# Nanobody variants against a BrnT family toxin

The target is a bacterial BrnT family toxin, with this sequence: MKEIIFEWDENKNQLNKVKHRIDFEEAKTVFYDDDAILFDDPDHSLEEERFLILGITEHDKLCIVSHCYRGEDNIIRIISARKATKNETKTYIRFAGGGRL

The starting binder is a nanobody, numbered sequentially along its chain: QVQLQESGGGLVQAGGSLRLSCATSTHVLVSRNIAWFRQAPGKEREFVAVLNLLFRSTDYANSVKNRFTISRDNAKNTVYLQMNSLKPEDTAVYYCAAFGLGTLSYTPANVKNWGQGTQVTVSS

All structures and outcomes here are computed predictions, and none has been tested by experiment.

## CDR2 and its neighbors

The first variant changes S to T at binder position 57, in CDR2, where serine makes no steady contact with the target. The result is likely a better binder than the starting design. T57 packs against target K2, and binder F55 gains contact with target F31. The extra methyl group probably gives the loop something to rest on. This variant becomes the template, the best design so far, on which further mutations are made and judged.

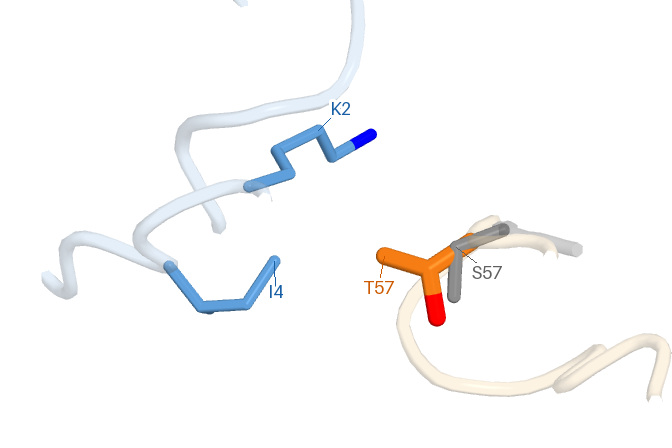
S to T at position 57 near target K2 and I4, with the old side chain in gray, the new one in orange and target residues in blue. The close-ups each come from a single predicted structure, whose polar contacts are dashed; only those that persist from model to model count as bonds in the text.

Next comes F to Y at position 55, whose ring sits among target I4, F31, Y32 and I76. The model suggests that this greatly hinders recognition of the target. Y55 keeps I4 and I76 but loses the aromatic pair, and binder G102 loses its backbone hydrogen bond to target D33. A hydroxyl may be hard to accommodate in this largely nonpolar patch.

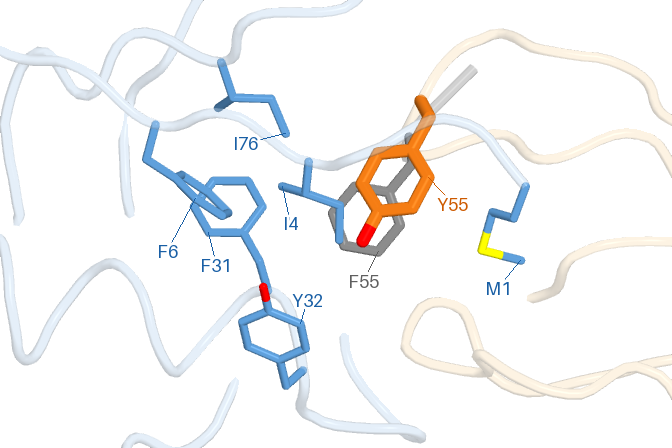
F to Y at position 55, with target I4, F6, F31, Y32 and I76.

One variant pairs V to I at position 30, in CDR1, with R to Y at 56. V30 packs on target L38 and shares a backbone hydrogen bond with it. R56 touches target K2, Y69 and D73, forming a salt bridge with the last. The predicted consequence for complex formation is a large loss. I30 keeps the backbone bond but packs on target I37, while Y56 touches only target F51. Losing the charge pair may matter, though the two mutations cannot be separated.

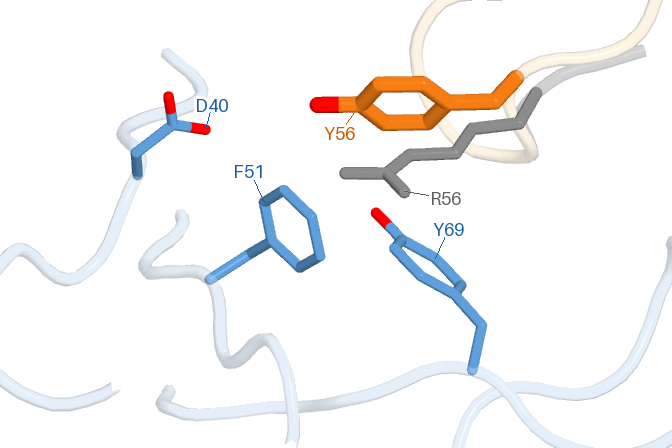
R to Y at position 56 near target D40, F51 and Y69, with the old binder laid onto the new pose.

F to M at position 55 comes together with T back to S at 57, altering the residues that touch the target's nonpolar patch and K2. Following these mutations, predicted binding is reduced. M55 touches only target I4 and N74, and S57 makes no steady contact. Serine has already proved the weaker choice at 57, so methionine's share of the loss is uncertain.

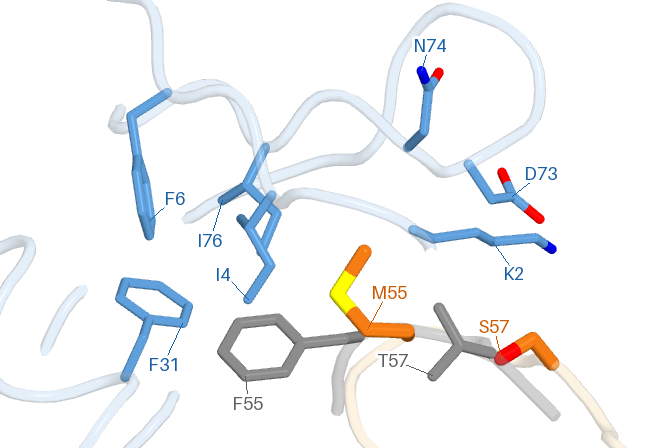
F to M at position 55 and T to S at 57, with target K2, I4, F31, N74 and I76.

The next pair is S to W at position 31, which rests on target F95, and T to E at 57, which rests on target K2. This is likely a much poorer binder than the template. W31 packs on target I37 instead of F95. E57 keeps its packing and adds a hydrogen bond to the K2 backbone, but binder F55 loses target F31 and binder G102 loses target D33. Either larger side chain could be disturbing the fit.

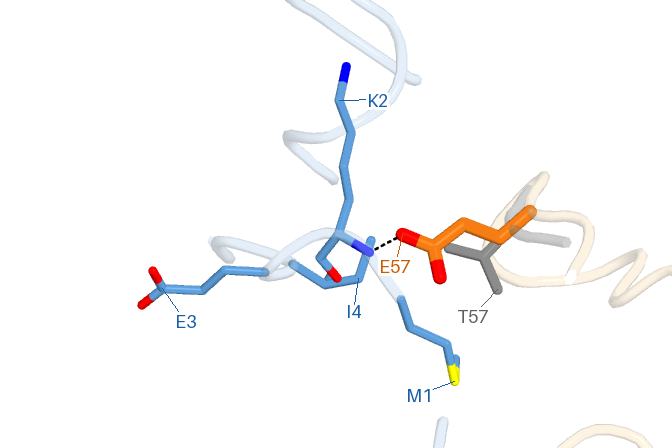
T to E at position 57, with target M1, K2, E3 and I4.

F to L at position 55 places an aliphatic side chain where the ring contacts target I4, F31, Y32 and I76. The model suggests that this hinders recognition. L55 leaves all of these and touches target N74, and binder R56 loses its salt bridge to target D73. Being hydrophobic is apparently not enough, and the size and flat shape of phenylalanine probably count too.

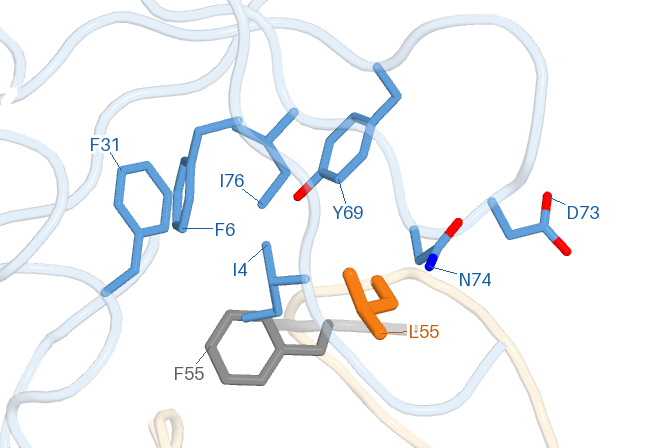
F to L at position 55, with target I4, F31, D73, N74 and I76.

V to I at position 30 returns, now with R to T at 56, again changing the residues that meet target L38 and D73. For complex formation, the prediction is a large loss. The model cannot place this binder with confidence, so there are no new contacts to read. Threonine lacks arginine's reach and charge, but both variants that replace R56 also carry I30, which may share the blame. The template still has T57 as its only mutation.

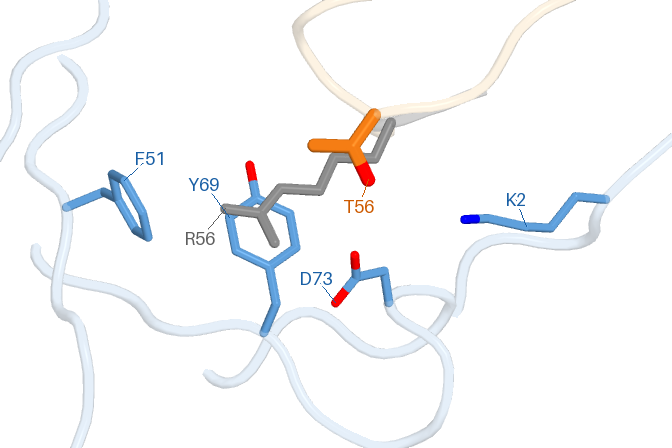
R to T at position 56 near target K2, F51, Y69 and D73, with the variant laid onto the template's pose.

## CDR3, CDR2 and the region around target F31

V to F at position 28, in CDR1, is combined with G to L at 102, in CDR3. V28 only grazes target L38, and G102 forms a backbone hydrogen bond with target D33. With these mutations, predicted binding falls. The pose shifts, and F28 finds no steady partner. L102 packs on target I4, F31 and Y32, while binder F55 loses F31 and Y32. Leucine may be taking over a surface that was already well covered.

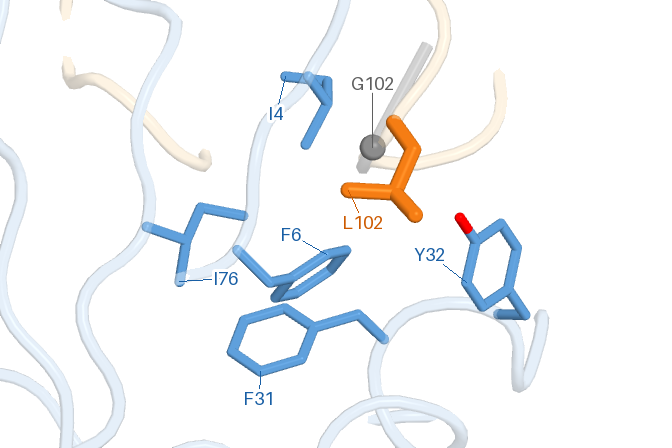
G to L at position 102 near target I4, F31, Y32 and I76, with the old binder laid onto the new pose.

Two CDR3 mutations follow: G to H at position 100, which brushes target D34, and L to I at 104, which packs on target Y32. The variant is likely a far poorer binder than the template, and no reliable pose emerges. Glycine may allow a loop shape that histidine cannot adopt, although isoleucine's branching could also be responsible.

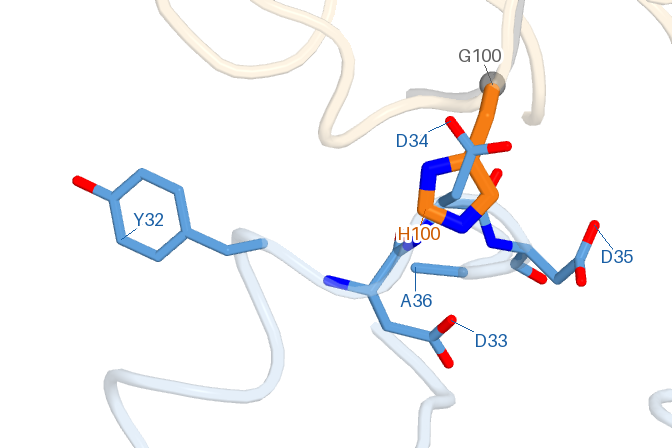
G to H at position 100 near target Y32 through A36, with the variant laid onto the template's pose.

L to F at position 54 accompanies G to Y at 102. L54 packs on target F31 and I53 and makes a backbone hydrogen bond to target Y69, while G102 bonds to target D33. The model suggests that the pair severely hinders recognition. It gives no trustworthy placement, so crowding by the new rings around target F31 is only a guess.

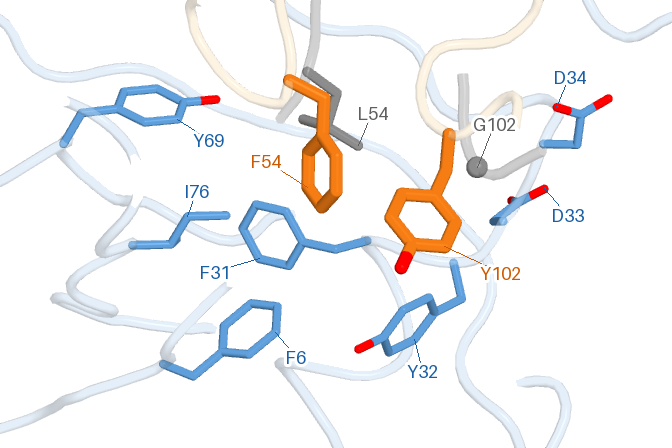
L to F at position 54 and G to Y at 102, with target F31, Y32, D33 and Y69.

Position 54 then changes alone, from L to H, at the same site against target F31, I53 and Y69. The computed effect on complex formation is a loss. H54 keeps those contacts, adds packing on target L38 and hydrogen bonds to the target F31 backbone, while binder L101 leaves L38. The added bond may not repay the cost of burying a polar ring among nonpolar residues.

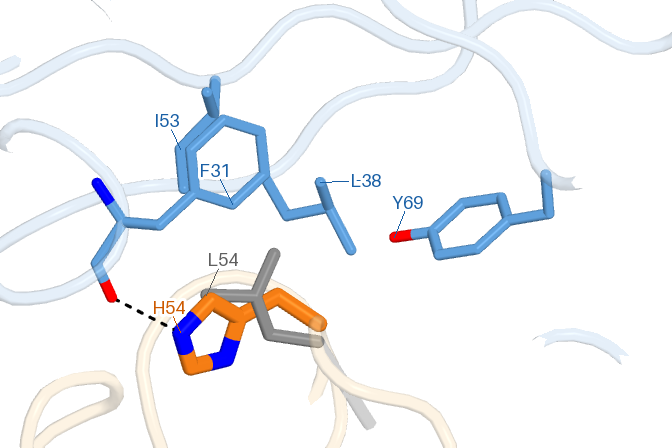
L to H at position 54, with target F31, L38, I53 and Y69.

G to K at position 100 and L to F at 104 revisit the residues beside target D34 and Y32. Following these mutations, predicted binding drops sharply, and the binder's position is uncertain. A lysine near an aspartate might look attractive, but it brings no evident benefit here. As before, the cause could lie at either position.

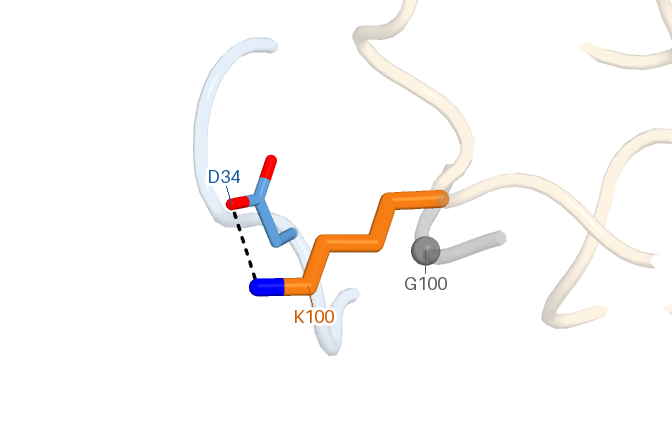
G to K at position 100, with target D34.

L to I at position 54 and F to V at 55 alter the neighbors that together cover target I4, F31, Y32, I53 and I76. This is likely a much weaker binder than the template. I54 reproduces leucine's contacts, whereas V55 reaches only target I4. The contacts point to valine being too small, though isoleucine is not tested alone. The template is unchanged.

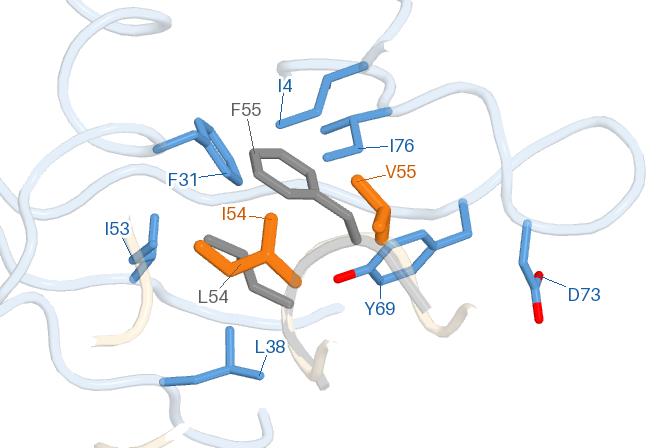
L to I at position 54 and F to V at 55, with target I4, F31, I53, Y69 and I76.

## Target D33 to L38 and the chain's N-terminus

V to H at position 30 is paired with L to R at 101. Both old residues pack on target L38, and L101 also touches target I37. The model suggests that the pair strongly hinders recognition. H30 keeps only the backbone bond to L38, while R101 packs on target A36 and makes a backbone bond with target D34. Withdrawing both side chains from this hydrophobic strand at once may explain the loss.

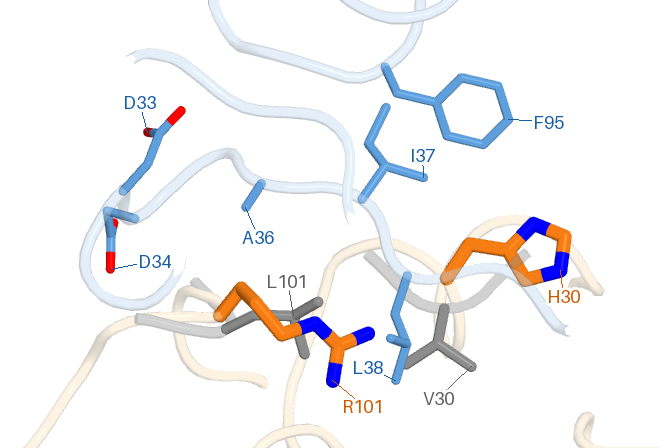
L to R at position 101 and V to H at 30, with target D34, A36, I37 and L38.

S to T at position 31 comes with S to D at 105, in CDR3. S31 rests on target F95, and S105 has no steady partner. The predicted consequence for complex formation is a gain. T31 keeps F95 and adds target I37, plausibly through its methyl group, and a salt bridge appears between binder K76 and target D40. D105 makes no steady contact but could act through the loop's shape, so neither mutation can take sole credit. Both enter the template.

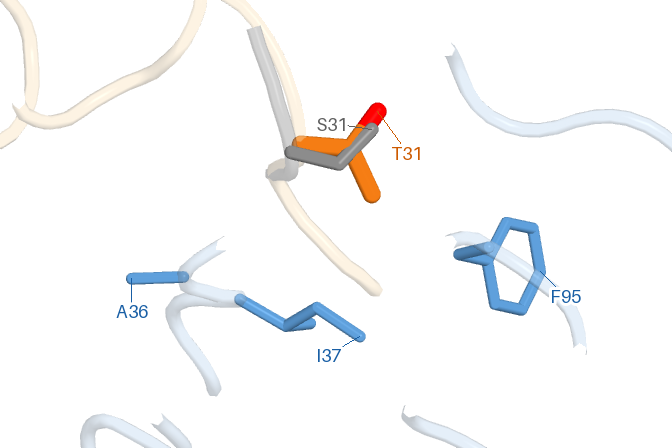
S to T at position 31, with target A36, I37 and F95.

The next variant has V to S at position 30, against target L38, and T to V at 103, which hydrogen bonds to target D34. After these mutations, predicted binding is reduced. S30 keeps its backbone bond but no longer packs, V103 touches D34 without bonding, and binder L29 loses target I37, F39 and F95. Each swap seems to mismatch its partner, putting a hydroxyl beside a leucine and a methyl beside an aspartate.

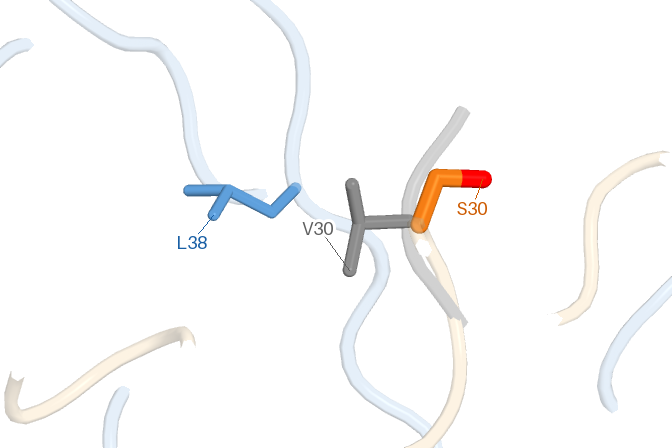
V to S at position 30, with target L38.

L to K at position 101 and G to V at 102 replace the residue packing on target I37 and L38 and the one bonding to target D33. The variant is likely a better binder than the template. In a shifted pose, K101 hydrogen bonds to the backbone of target D33 and A36 and packs on target A36 and I53. V102 packs on target F31 and Y32. Binder L29 loses its packing, but binder L53 now covers target L38. Lysine's amine suits backbone carbonyls, and compact valine may fit where leucine and tyrosine, each tried with another mutation, fared poorly. Both are carried forward.

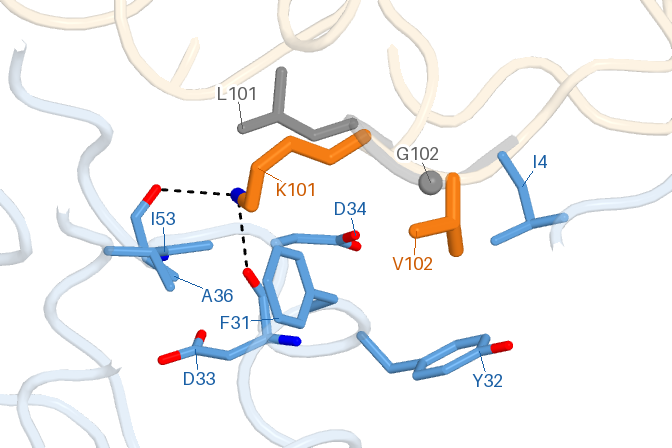
L to K at position 101 and G to V at 102 near target F31, Y32, D33, A36 and I53, with the old binder laid onto the new pose.

K to I at position 101 changes only the residue that meets target D33, A36 and I53. The model suggests that this greatly hinders recognition. I101 packs on target L38 alone, and the hydrogen bonds disappear. With V102 present, lysine's long reach and polar tip therefore appear important.

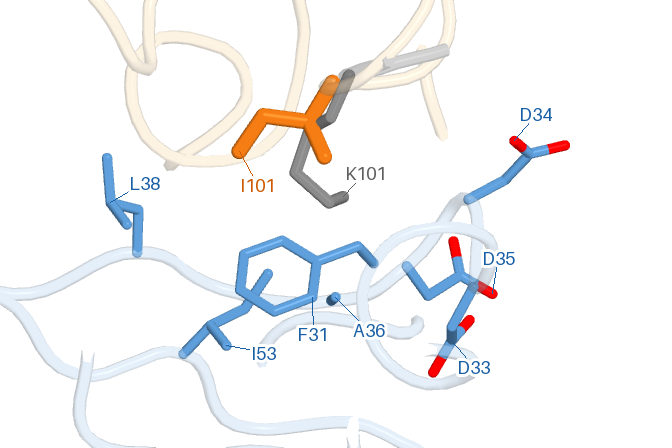
K to I at position 101, with target D33, A36, L38 and I53.

T to P at position 57 is combined with D back to S at 105. In the current template, T57 packs on target D73 and D105 on target M1. The computed effect on complex formation is a large loss, with no dependable pose. Proline could distort CDR2 by restricting its backbone, and losing D105 may contribute as well.

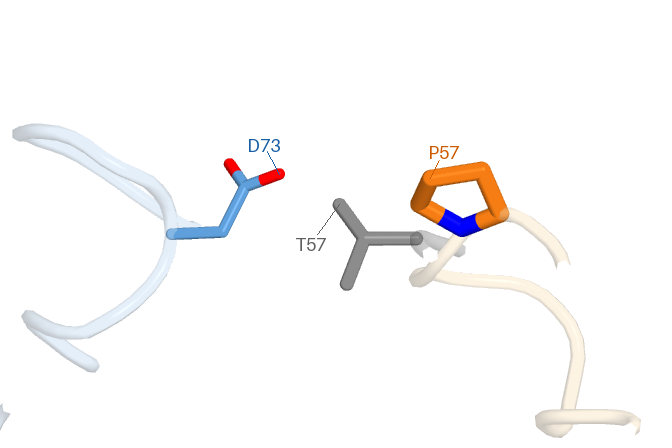
T to P at position 57, with target D73.

## The resulting complex

The best design overall carries T31, T57, K101, V102 and D105. It is predicted to bind far better than the starting design, and its interface is modelled with confidence.

Its sequence is: QVQLQESGGGLVQAGGSLRLSCATSTHVLVTRNIAWFRQAPGKEREFVAVLNLLFRTTDYANSVKNRFTISRDNAKNTVYLQMNSLKPEDTAVYYCAAFGKVTLDYTPANVKNWGQGTQVTVSS

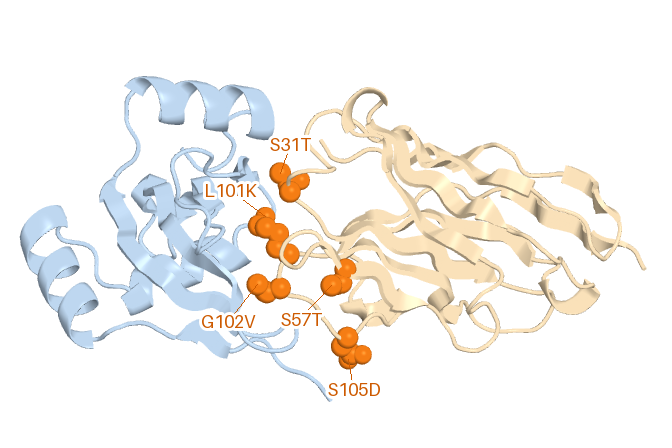
The whole final complex, with the target in pale blue, the binder in pale orange and side chains that differ from the start as orange spheres.

## What this target wants from a binder

The predictions favor nonpolar cover for the target surface formed by I4, F31, Y32, L38 and Y69, supplied by binder L53, L54, F55, V102 and L104. Leucine is preferred to histidine at 54. Phenylalanine is preferred at 55, where tyrosine and leucine each lower predicted binding on their own. In the final pose, F55 lies against target I4, Y69, D73 and N74, leaving target Y32 to V102.

Along the target strand at I37 and L38, the predictions favor keeping binder V30, with its packing and backbone hydrogen bond, beside a small residue such as T31. Threonine is also favored at 57.

The target's acidic regions are best met by long, basic side chains. Binder K101 bonds to the backbone of target D33 and A36, and binder R32 and K112 form salt bridges with target D35 and D34, respectively. Binder R56 pairs with target D40 and E49 in the final pose. Of these, only K101 is tested by a single mutation, and basic charge is no guarantee, since variants with R101 or K100 fare badly.

The predictions argue against shrinking F55 or adding a hydroxyl to it, burying a polar ring at 54, and putting isoleucine at 101 beside V102. On the weaker evidence of paired mutations, they also discourage replacing V30, R56, G100, T103 or L104, placing large rings at 31 or 102, and introducing proline at 57.